# Fitting a helical minibinder to a mobilization protein

A helical surface on which leucines and isoleucines lie among lysines, arginines and glutamates poses a problem of both shape and charge. A binder must cover the nonpolar side chains without crowding them, while offering suitable partners to the charged groups nearby. The target here is a mobilization protein from Crinalium epipsammum PCC 9333, possibly a single domain of it. All structures and binding outcomes below are computed predictions, with no experimental measurement behind them.

Target sequence: MAKEARNKIVRIRLTKSENDLAELMALNERITINELFREYTLKKAELVDTNTKLQFIEKTAKTLLKLNKYIKDTSQPEEINSLLTQVKAELIEARALIANRSNSLDV

Starting binder sequence: PTRNERKFDRLMKRVLDAKDDFKENAEGDSARADRLAIDYIDAHLDLTDHLLERLANGDEDDEEEDQ

Here is the predicted structure of the unmutated complex.
């Protein structure tokens, strides 16, 4: 696969004390401040995104428990169908994210 | 409890058991944690599909005709 170019730029405004801390962290890791932010953001986003998806899934279980009480007598089946379809889409997304992470170990 | 309610309880137990298994092993082996997370998600999918089926069928239960 061809490598994707790094051709996007993000600007971050820092206070003096924030910049001083970031420069110290970058020095300690022997990398540039730009690489510090890139590495922490991308690695943290991968871990946080997975945990966020799993926490969302736990919240949807509580919603499903409530829906079980009302599904027989509901006057708004279209709203419940939409909610369940959205839950299913989020579950499929989370599953794909985790499966792709496991496959990246082969690279 | 109706047949649909018993199935919901069974599927919810699978979800809760899979959640517990995942949380007990989440900080260990990364490959095992990922497998358990997928099992947890798959249990959720089965539960979500069950509710979608009940909604589409009007939550009908054949148990009444057999009794």
């Amino acid at each position: 696969m061809a490598k994707e170019a790094r051709n996007k730029i993000v600007r971050i405004r820092l206070t003096k004390s924030e910049n001083d801390l970031a420069e110290l962290m970058a020095l300690n890791e022997r990398i540039t401040i730009n690489e510090l932010f890139r590495e922490y953001t991308l690695k943290k986003a991968e871990l946080v995104d997975t945990n966020t998806k799993l926490q969302f899934i736990e919240k949807t279980a509580k919603t499903l428990l409530k829906l079980n009480k009302y599904i027989k007598d509901t006057s708004q089946p279209e709203e419940i169908n939409s909610l369940l379809t959205q839950v299913k889409a989020e579950l499929i997304e989370a599953r794909a994210l985790i499966a792709n992470r496991s496959n990246s170990l082969d690279v | 409890p109706t047949r649909n309610e018993r199935k919901f309880d069974r599927l919810m137990k699978r979800v809760l058991d899979a959640k517990d298994d995942f949380k007990e092993n989440a900080e260990g082996d990364s490959a095992r944690a990922d497998r358990l997370a997928i099992d947890y998600i798959d249990a959720h999918l089965d539960l979500t599909d069950h509710l979608l089926e009940r909604l589409a069928n009007g939550d009908e239960d054949d148990e009444e005709e057999d009794q």

The 67-residue binder meets the target with two helices. The first lies against target L54, E58, L64 and L65. The second makes the longer contact, reaching from target I98 past L91 and L84 to P77. Each mutant is built on the best design so far, called the reference, and compared with it. Changes always refer to binder residues.

## The nonpolar center and its acidic neighbor

The mutant A33->S/L47->A, with both changes in the second helix, is predicted to bind better than the starting design. Position 33 has no consistent partner in either form in this comparison. Shortening binder L47 leaves only a glancing contact with target L64, but M12 of the binder's first helix now rests against that leucine. The smaller side chain may let the helices settle differently, although neither change is tested alone. This mutant becomes the reference.

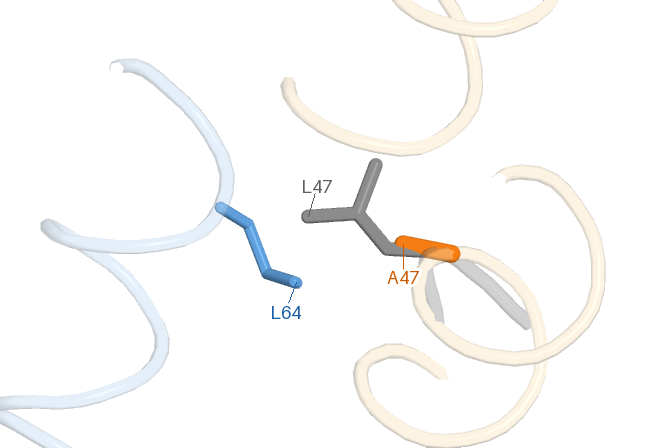
The change L47->A beside target L64, with the old side chain in gray, the new one in orange and the target in blue. The close-ups each come from a single predicted structure, whose polar contacts are dashed; some don't hold up in repeat predictions, and the text doesn't count them.

In the first helix, E5->H/K19->G/K23->R leaves predicted binding about the same. Histidine gives up the salt bridge to target K72, and glycine loses a marginal contact with target E58. Arginine at 23 keeps the positive charge and the salt bridge to E58, which may explain some of the tolerance. The reference stands.

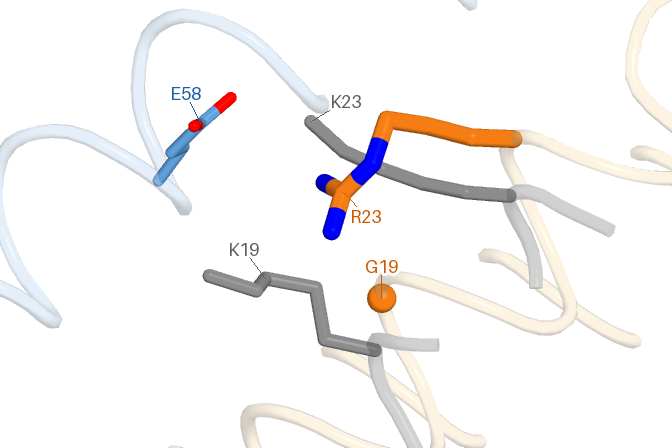
The changes K23->R and K19->G near target E58.

L11->A/M12->Q/H44->M is a far poorer predicted binder and is set aside. Binder L11 has no regular target contact, but M12 covers target A61, L64 and L65, of which the more polar glutamine retains only L65. Methionine at 44, in the second helix, loses both the contact with target L64 and the hydrogen bond to T60. The salt bridge from binder K23 also disappears. Uncovering L64 from two sides is a plausible cost, though the blame cannot be divided.

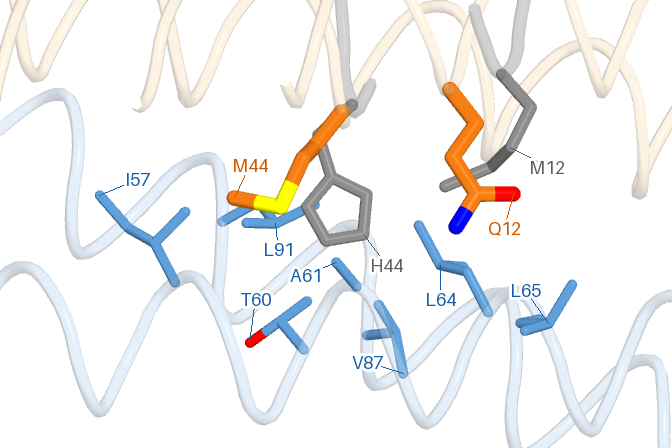
The changes H44->M and M12->Q with target T60, A61, L64, L65 and L91.

D9->N/K19->R/D29->N is superior by the score. Neither asparagine, in the first helix or in the loop after it, has a lasting target contact. Where lysine 19 only brushes target E58, arginine forms a salt bridge with it and lies along target I57. Its long stem and broad charged tip suit an acid beside a nonpolar residue. This is the most visible explanation, but removing two negative charges could also contribute. All three changes enter the reference.

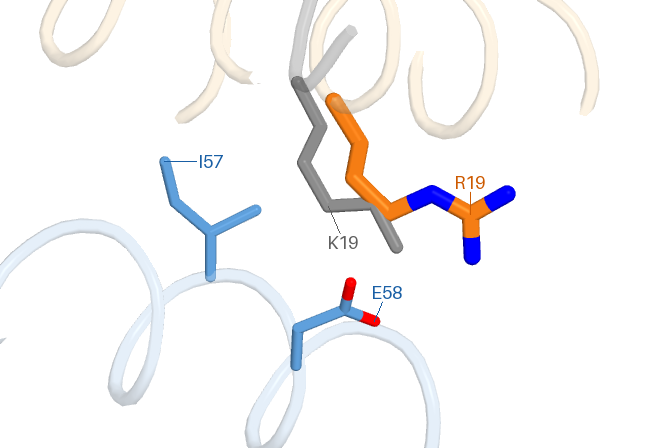
The change K19->R beside target I57 and E58.

## Side-chain shape along the helices

S33->A/L52->M makes little difference to predicted binding and is not kept. In the current reference, binder S33 hydrogen-bonds to target T50 and K53, which alanine merely grazes. Methionine at 52, toward the end of the second helix, keeps target L84 but loses N81. The serine's hydrogen bonds therefore seem dispensable, unless new contacts from binder A47 and L51 compensate.

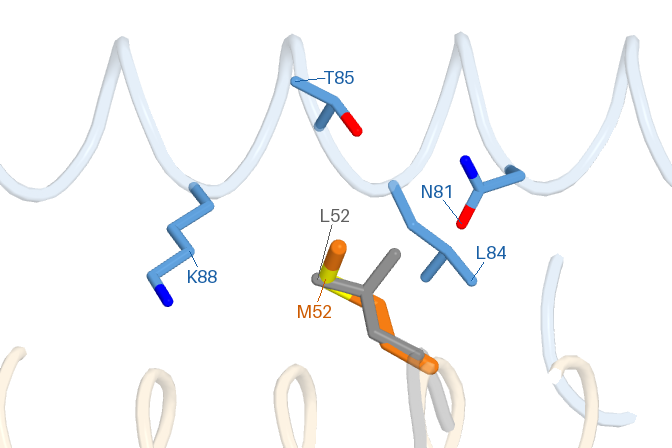
The change L52->M near target N81, L84, T85 and K88.

With F8->W/A47->V, the design is predicted to bind worse. Tryptophan in the first helix keeps target N68 but shifts from L64 to L65, while valine reaches L64. Binder M12 meanwhile loses its hold on both leucines. The two larger side chains may displace a methionine that already fits well.

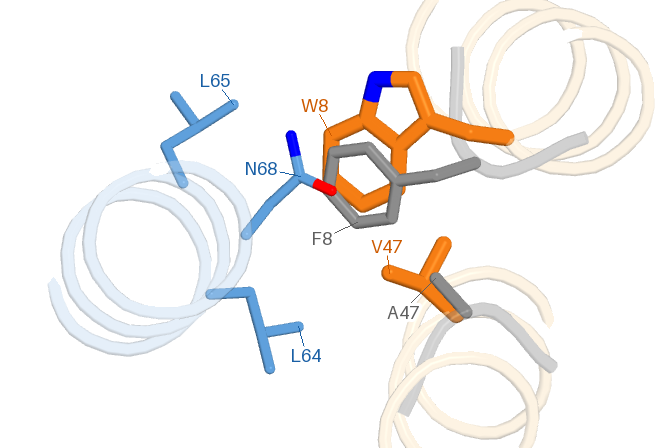
The changes F8->W and A47->V around target L64, L65 and N68.

Y40->L/L52->I is also inferior by the score. Binder Y40, midway along the second helix, lies against target I57 and hydrogen-bonds to T60 and to the backbone of I57 and A61. Leucine preserves only the nonpolar contact. Isoleucine at 52 loses target N81, as methionine does without evident harm, so suspicion falls more on the loss of the large tyrosine ring.

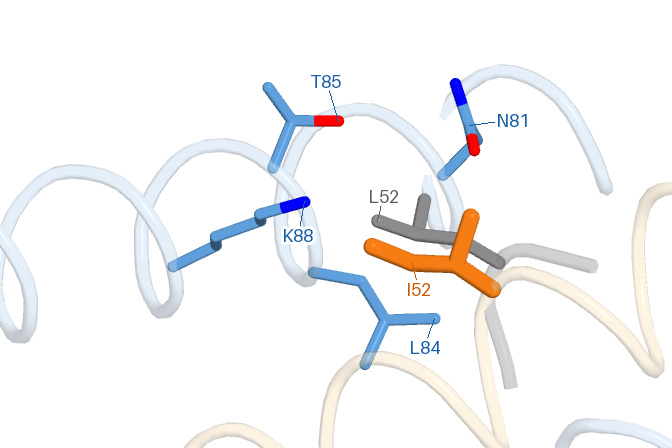
The change L52->I near target N81, L84, T85 and K88.

The single change L45->I yields an essentially equal predicted binder, and the reference stays. Leucine at this second-helix position touches target K88 and L91, whereas isoleucine touches only L91. Either isomer apparently supplies enough nonpolar surface.

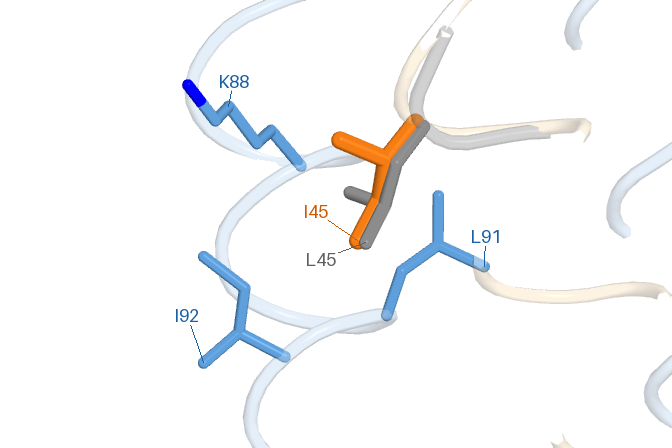
The change L45->I beside target K88, L91 and I92.

D34->Y/H44->M is predicted to bind worse. Near the start of the second helix, binder D34 forms salt bridges with target K53 and R101. Tyrosine trades these for contacts along target I98, R101, S102 and L105. Methionine at 44 also touches more of the target, adding I57 and A61, while binder R19 loses its salt bridge. Wider coverage may be poor compensation for lost charge pairs, although the methionine could itself be unfavorable.

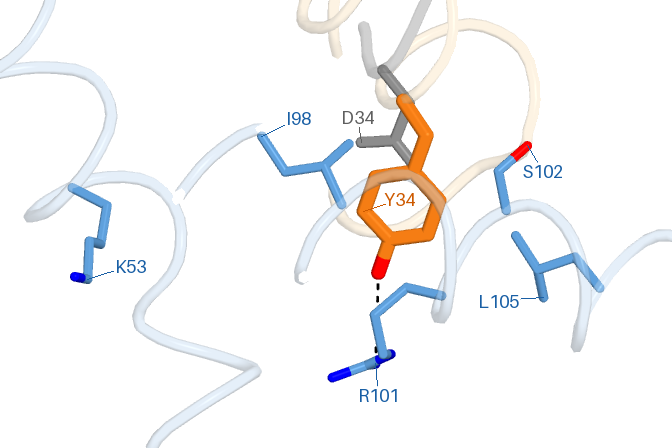
The change D34->Y with target K53, I98, R101, S102 and L105.

On its own, T48->I gives a poorer predicted binder. The threonine, in the second helix, rests on target L84, and isoleucine extends this contact to L64, V87 and K88. Yet across the interface, binder R19 loses target I57 and E58, and binder F22 loses K53. Extra bulk at 48 may shift the whole binder, so that a local gain costs contacts elsewhere.

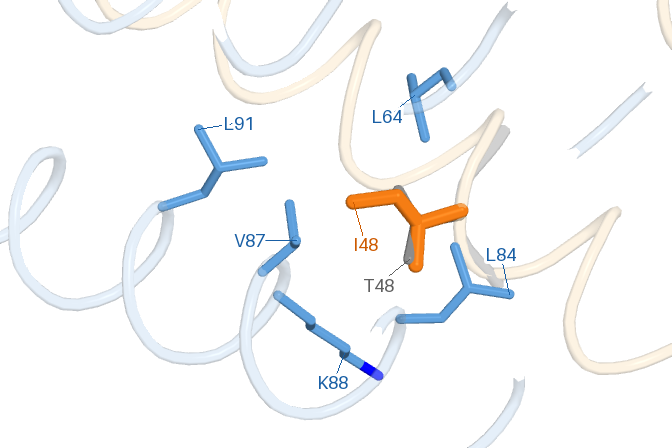
The change T48->I among target L64, L84, V87, K88 and L91.

## The borders of the nonpolar face

S33->L/Y40->H is inferior by the score. Leucine cannot make the serine's hydrogen bonds and only skims target T50. Histidine stays against target I57 but makes none of the tyrosine's hydrogen bonds. Bulk at the polar border, a shorter ring at 40, or both could be responsible.

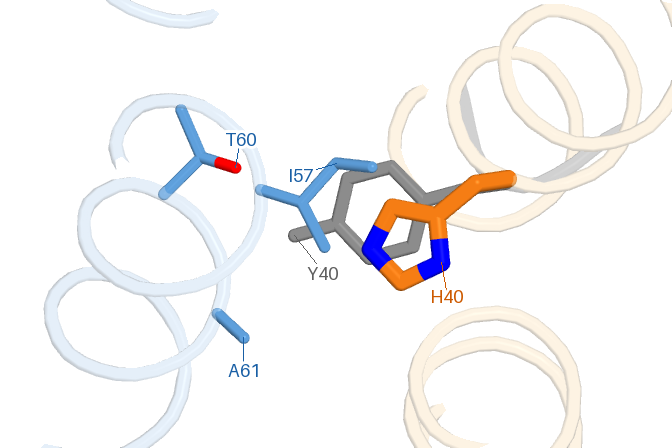
The change Y40->H near target I57, T60 and A61.

At the far end of the second helix, R54->Q/L55->W is predicted to bind worse. Binder R54 lies against target I71, and glutamine finds no stable partner. Binder L55 fits among target I71, P77, I80 and N81, whereas tryptophan reaches only P77. The rigid double ring seems too large for this niche, and both positions lose their contact with I71.

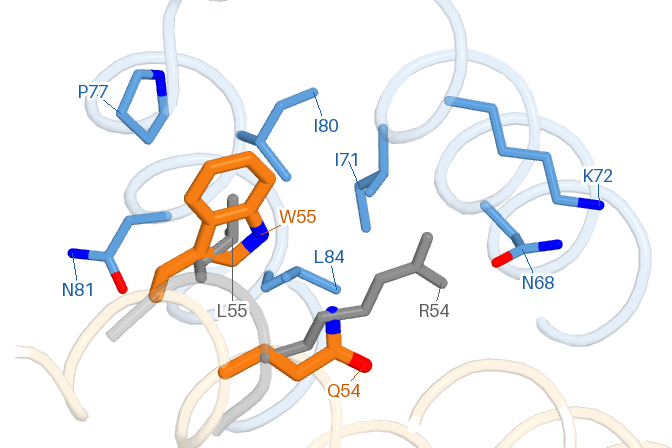
The changes L55->W and R54->Q near target I71, P77, I80 and N81.

F8->Y/S33->F/I41->M is far inferior by the score. Tyrosine exchanges nonpolar contact with target L64 for a hydrogen bond to its backbone. Phenylalanine at 33 loses the serine's hydrogen bonds and meets target L47 instead. Methionine at 41, in the second helix, keeps target L91, A94 and R95 but trades F56 for L54 and I98. Binder R19 also loses I57 and E58. The combination appears to disturb the fit widely, and no single change can be held responsible.

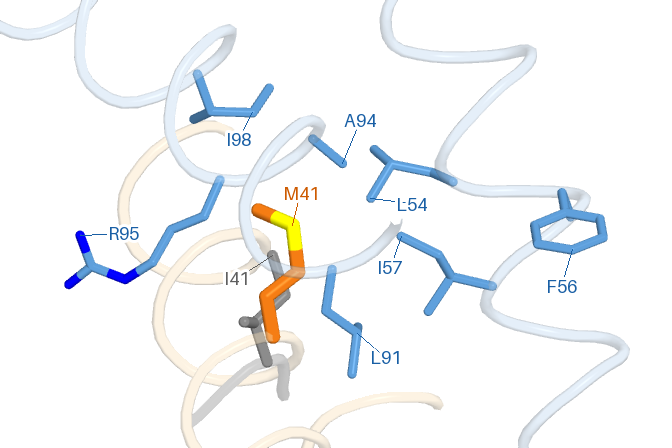
The change I41->M with target L54, F56, L91, A94, R95 and I98.

Predicted binding is roughly unchanged by E27->H/Y40->W, so the reference is retained. In the binder's loop, position 27 loses a faint contact with target T50. Tryptophan gives up the tyrosine's hydrogen bonds and lies against target L54 and E58, while binder R19 loses its salt bridge. Neither set of polar contacts is thus indispensable. Considered with leucine and histidine, this suggests that a large aromatic surface matters at 40.

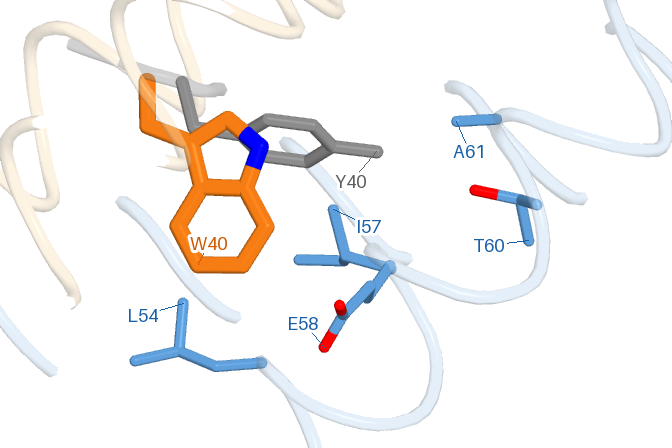
The change Y40->W near target L54, I57, E58, T60 and A61.

## The second helix opposite target T50 and T60

H44->V is predicted to bind worse. The histidine contacts target T60, L64 and L91, and valine keeps only L91. The lost contacts are one possible cause. Another is that valine branches close to the backbone, a shape that helices accommodate poorly.

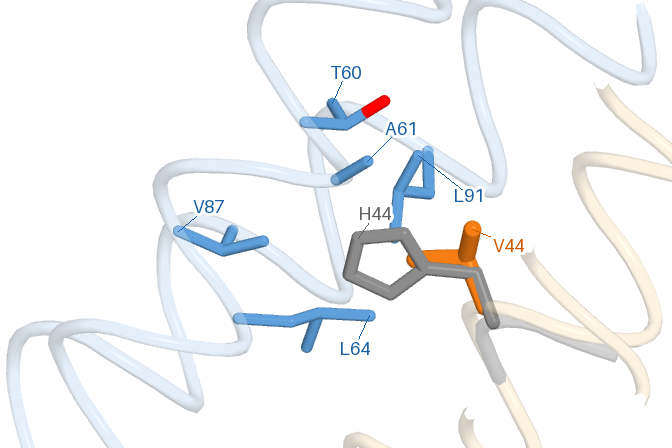
The change H44->V among target T60, A61, L64, V87 and L91.

N29->D/S33->F likewise gives a poorer predicted binder. Loop position 29 stays clear of the target in both forms. Phenylalanine replaces the serine's hydrogen bonds with fleeting contacts to target T50, K53 and R101, and binder R19 loses its salt bridge. A large nonpolar group probably suits this polar border badly, though the restored negative charge may also matter.

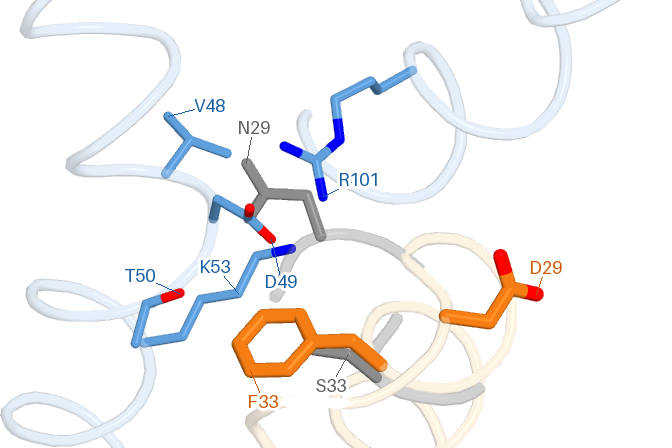
The changes S33->F and N29->D, shown with target T50, K53 and R101.

N29->D/H44->Y is inferior by the score. The aspartate again has no regular partner. Tyrosine keeps the histidine's contacts, adds target V87 and hydrogen-bonds to the backbone of T60 and L64. These gains do not explain the outcome, which could reflect crowding at 44 or the charge at 29.

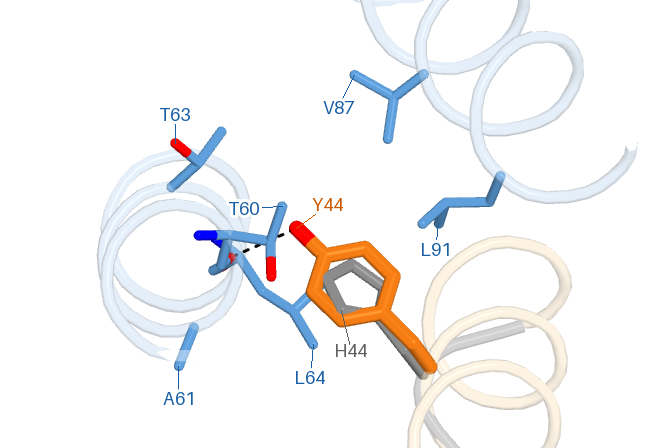
The change H44->Y with target T60, L64, V87 and L91.

The single change H44->A is predicted to bind better and enters the reference. Like valine, alanine touches only target L91, so lost contacts alone cannot account for valine's result. Alanine is small, unbranched and favorable in helices, and it may let this helix seat comfortably without burying a polar ring. That interpretation also fits the poorer results of the mutants carrying methionine or tyrosine here.

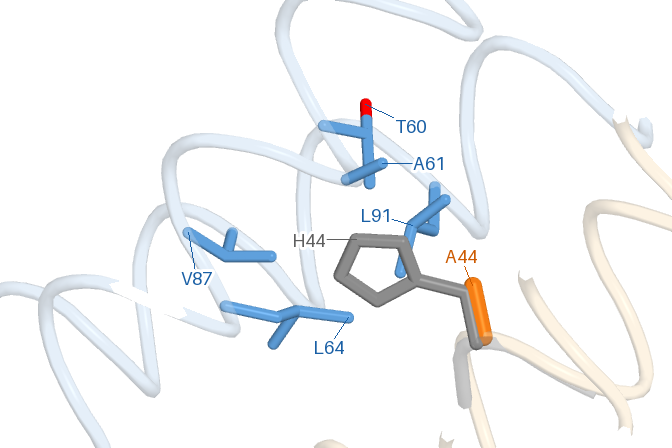
The change H44->A among target T60, A61, L64, V87 and L91.

## What the target asks of a binder

The best design carries D9->N/K19->R/D29->N/A33->S/H44->A/L47->A. It is predicted to bind far better than the starting design, and its interface is modelled with confidence.

Final binder sequence: PTRNERKFNRLMKRVLDARDDFKENAEGNSARSDRLAIDYIDAALDATDHLLERLANGDEDDEEEDQ

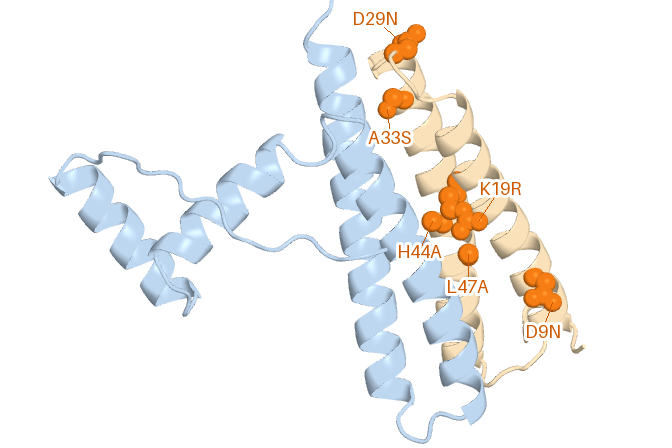
The final complex, with the target in pale blue, the binder in pale orange and the side chains that differ from the start as orange spheres.

The predictions favor a nonpolar strip with restrained bulk at its center. On the binder's first helix, M12 covers target A61, L64 and L65, flanked by the aromatic F8 and F22. On the second, I38, I41, L45, L51, L52 and L55 follow the target from I98 to P77. Position 40 appears to need a large aromatic ring, and 45 accepts leucine or isoleucine. Alanine is favored at 44 and, less certainly, at 47, while threonine is preferable to isoleucine at 48.

Around this strip, the favored design matches charges. Binder R19 and K23 face target E58. Binder E5 pairs with target K72, D34 with K53 and R101, D42 with R95, and D49 with K88, although not all these pairs are tested. Binder R54 contacts target N68 and I71, and a small residue suits position 33.

The predictions argue against valine at 44 and isoleucine at 48. From combined changes, they also caution against larger side chains at 8, 33, 44 and 55, glutamine at 12, and loss of the acid at 34. On this target, a side chain that touches more residues often belongs to a poorer predicted binder, so each change must be judged by the fit of both helices.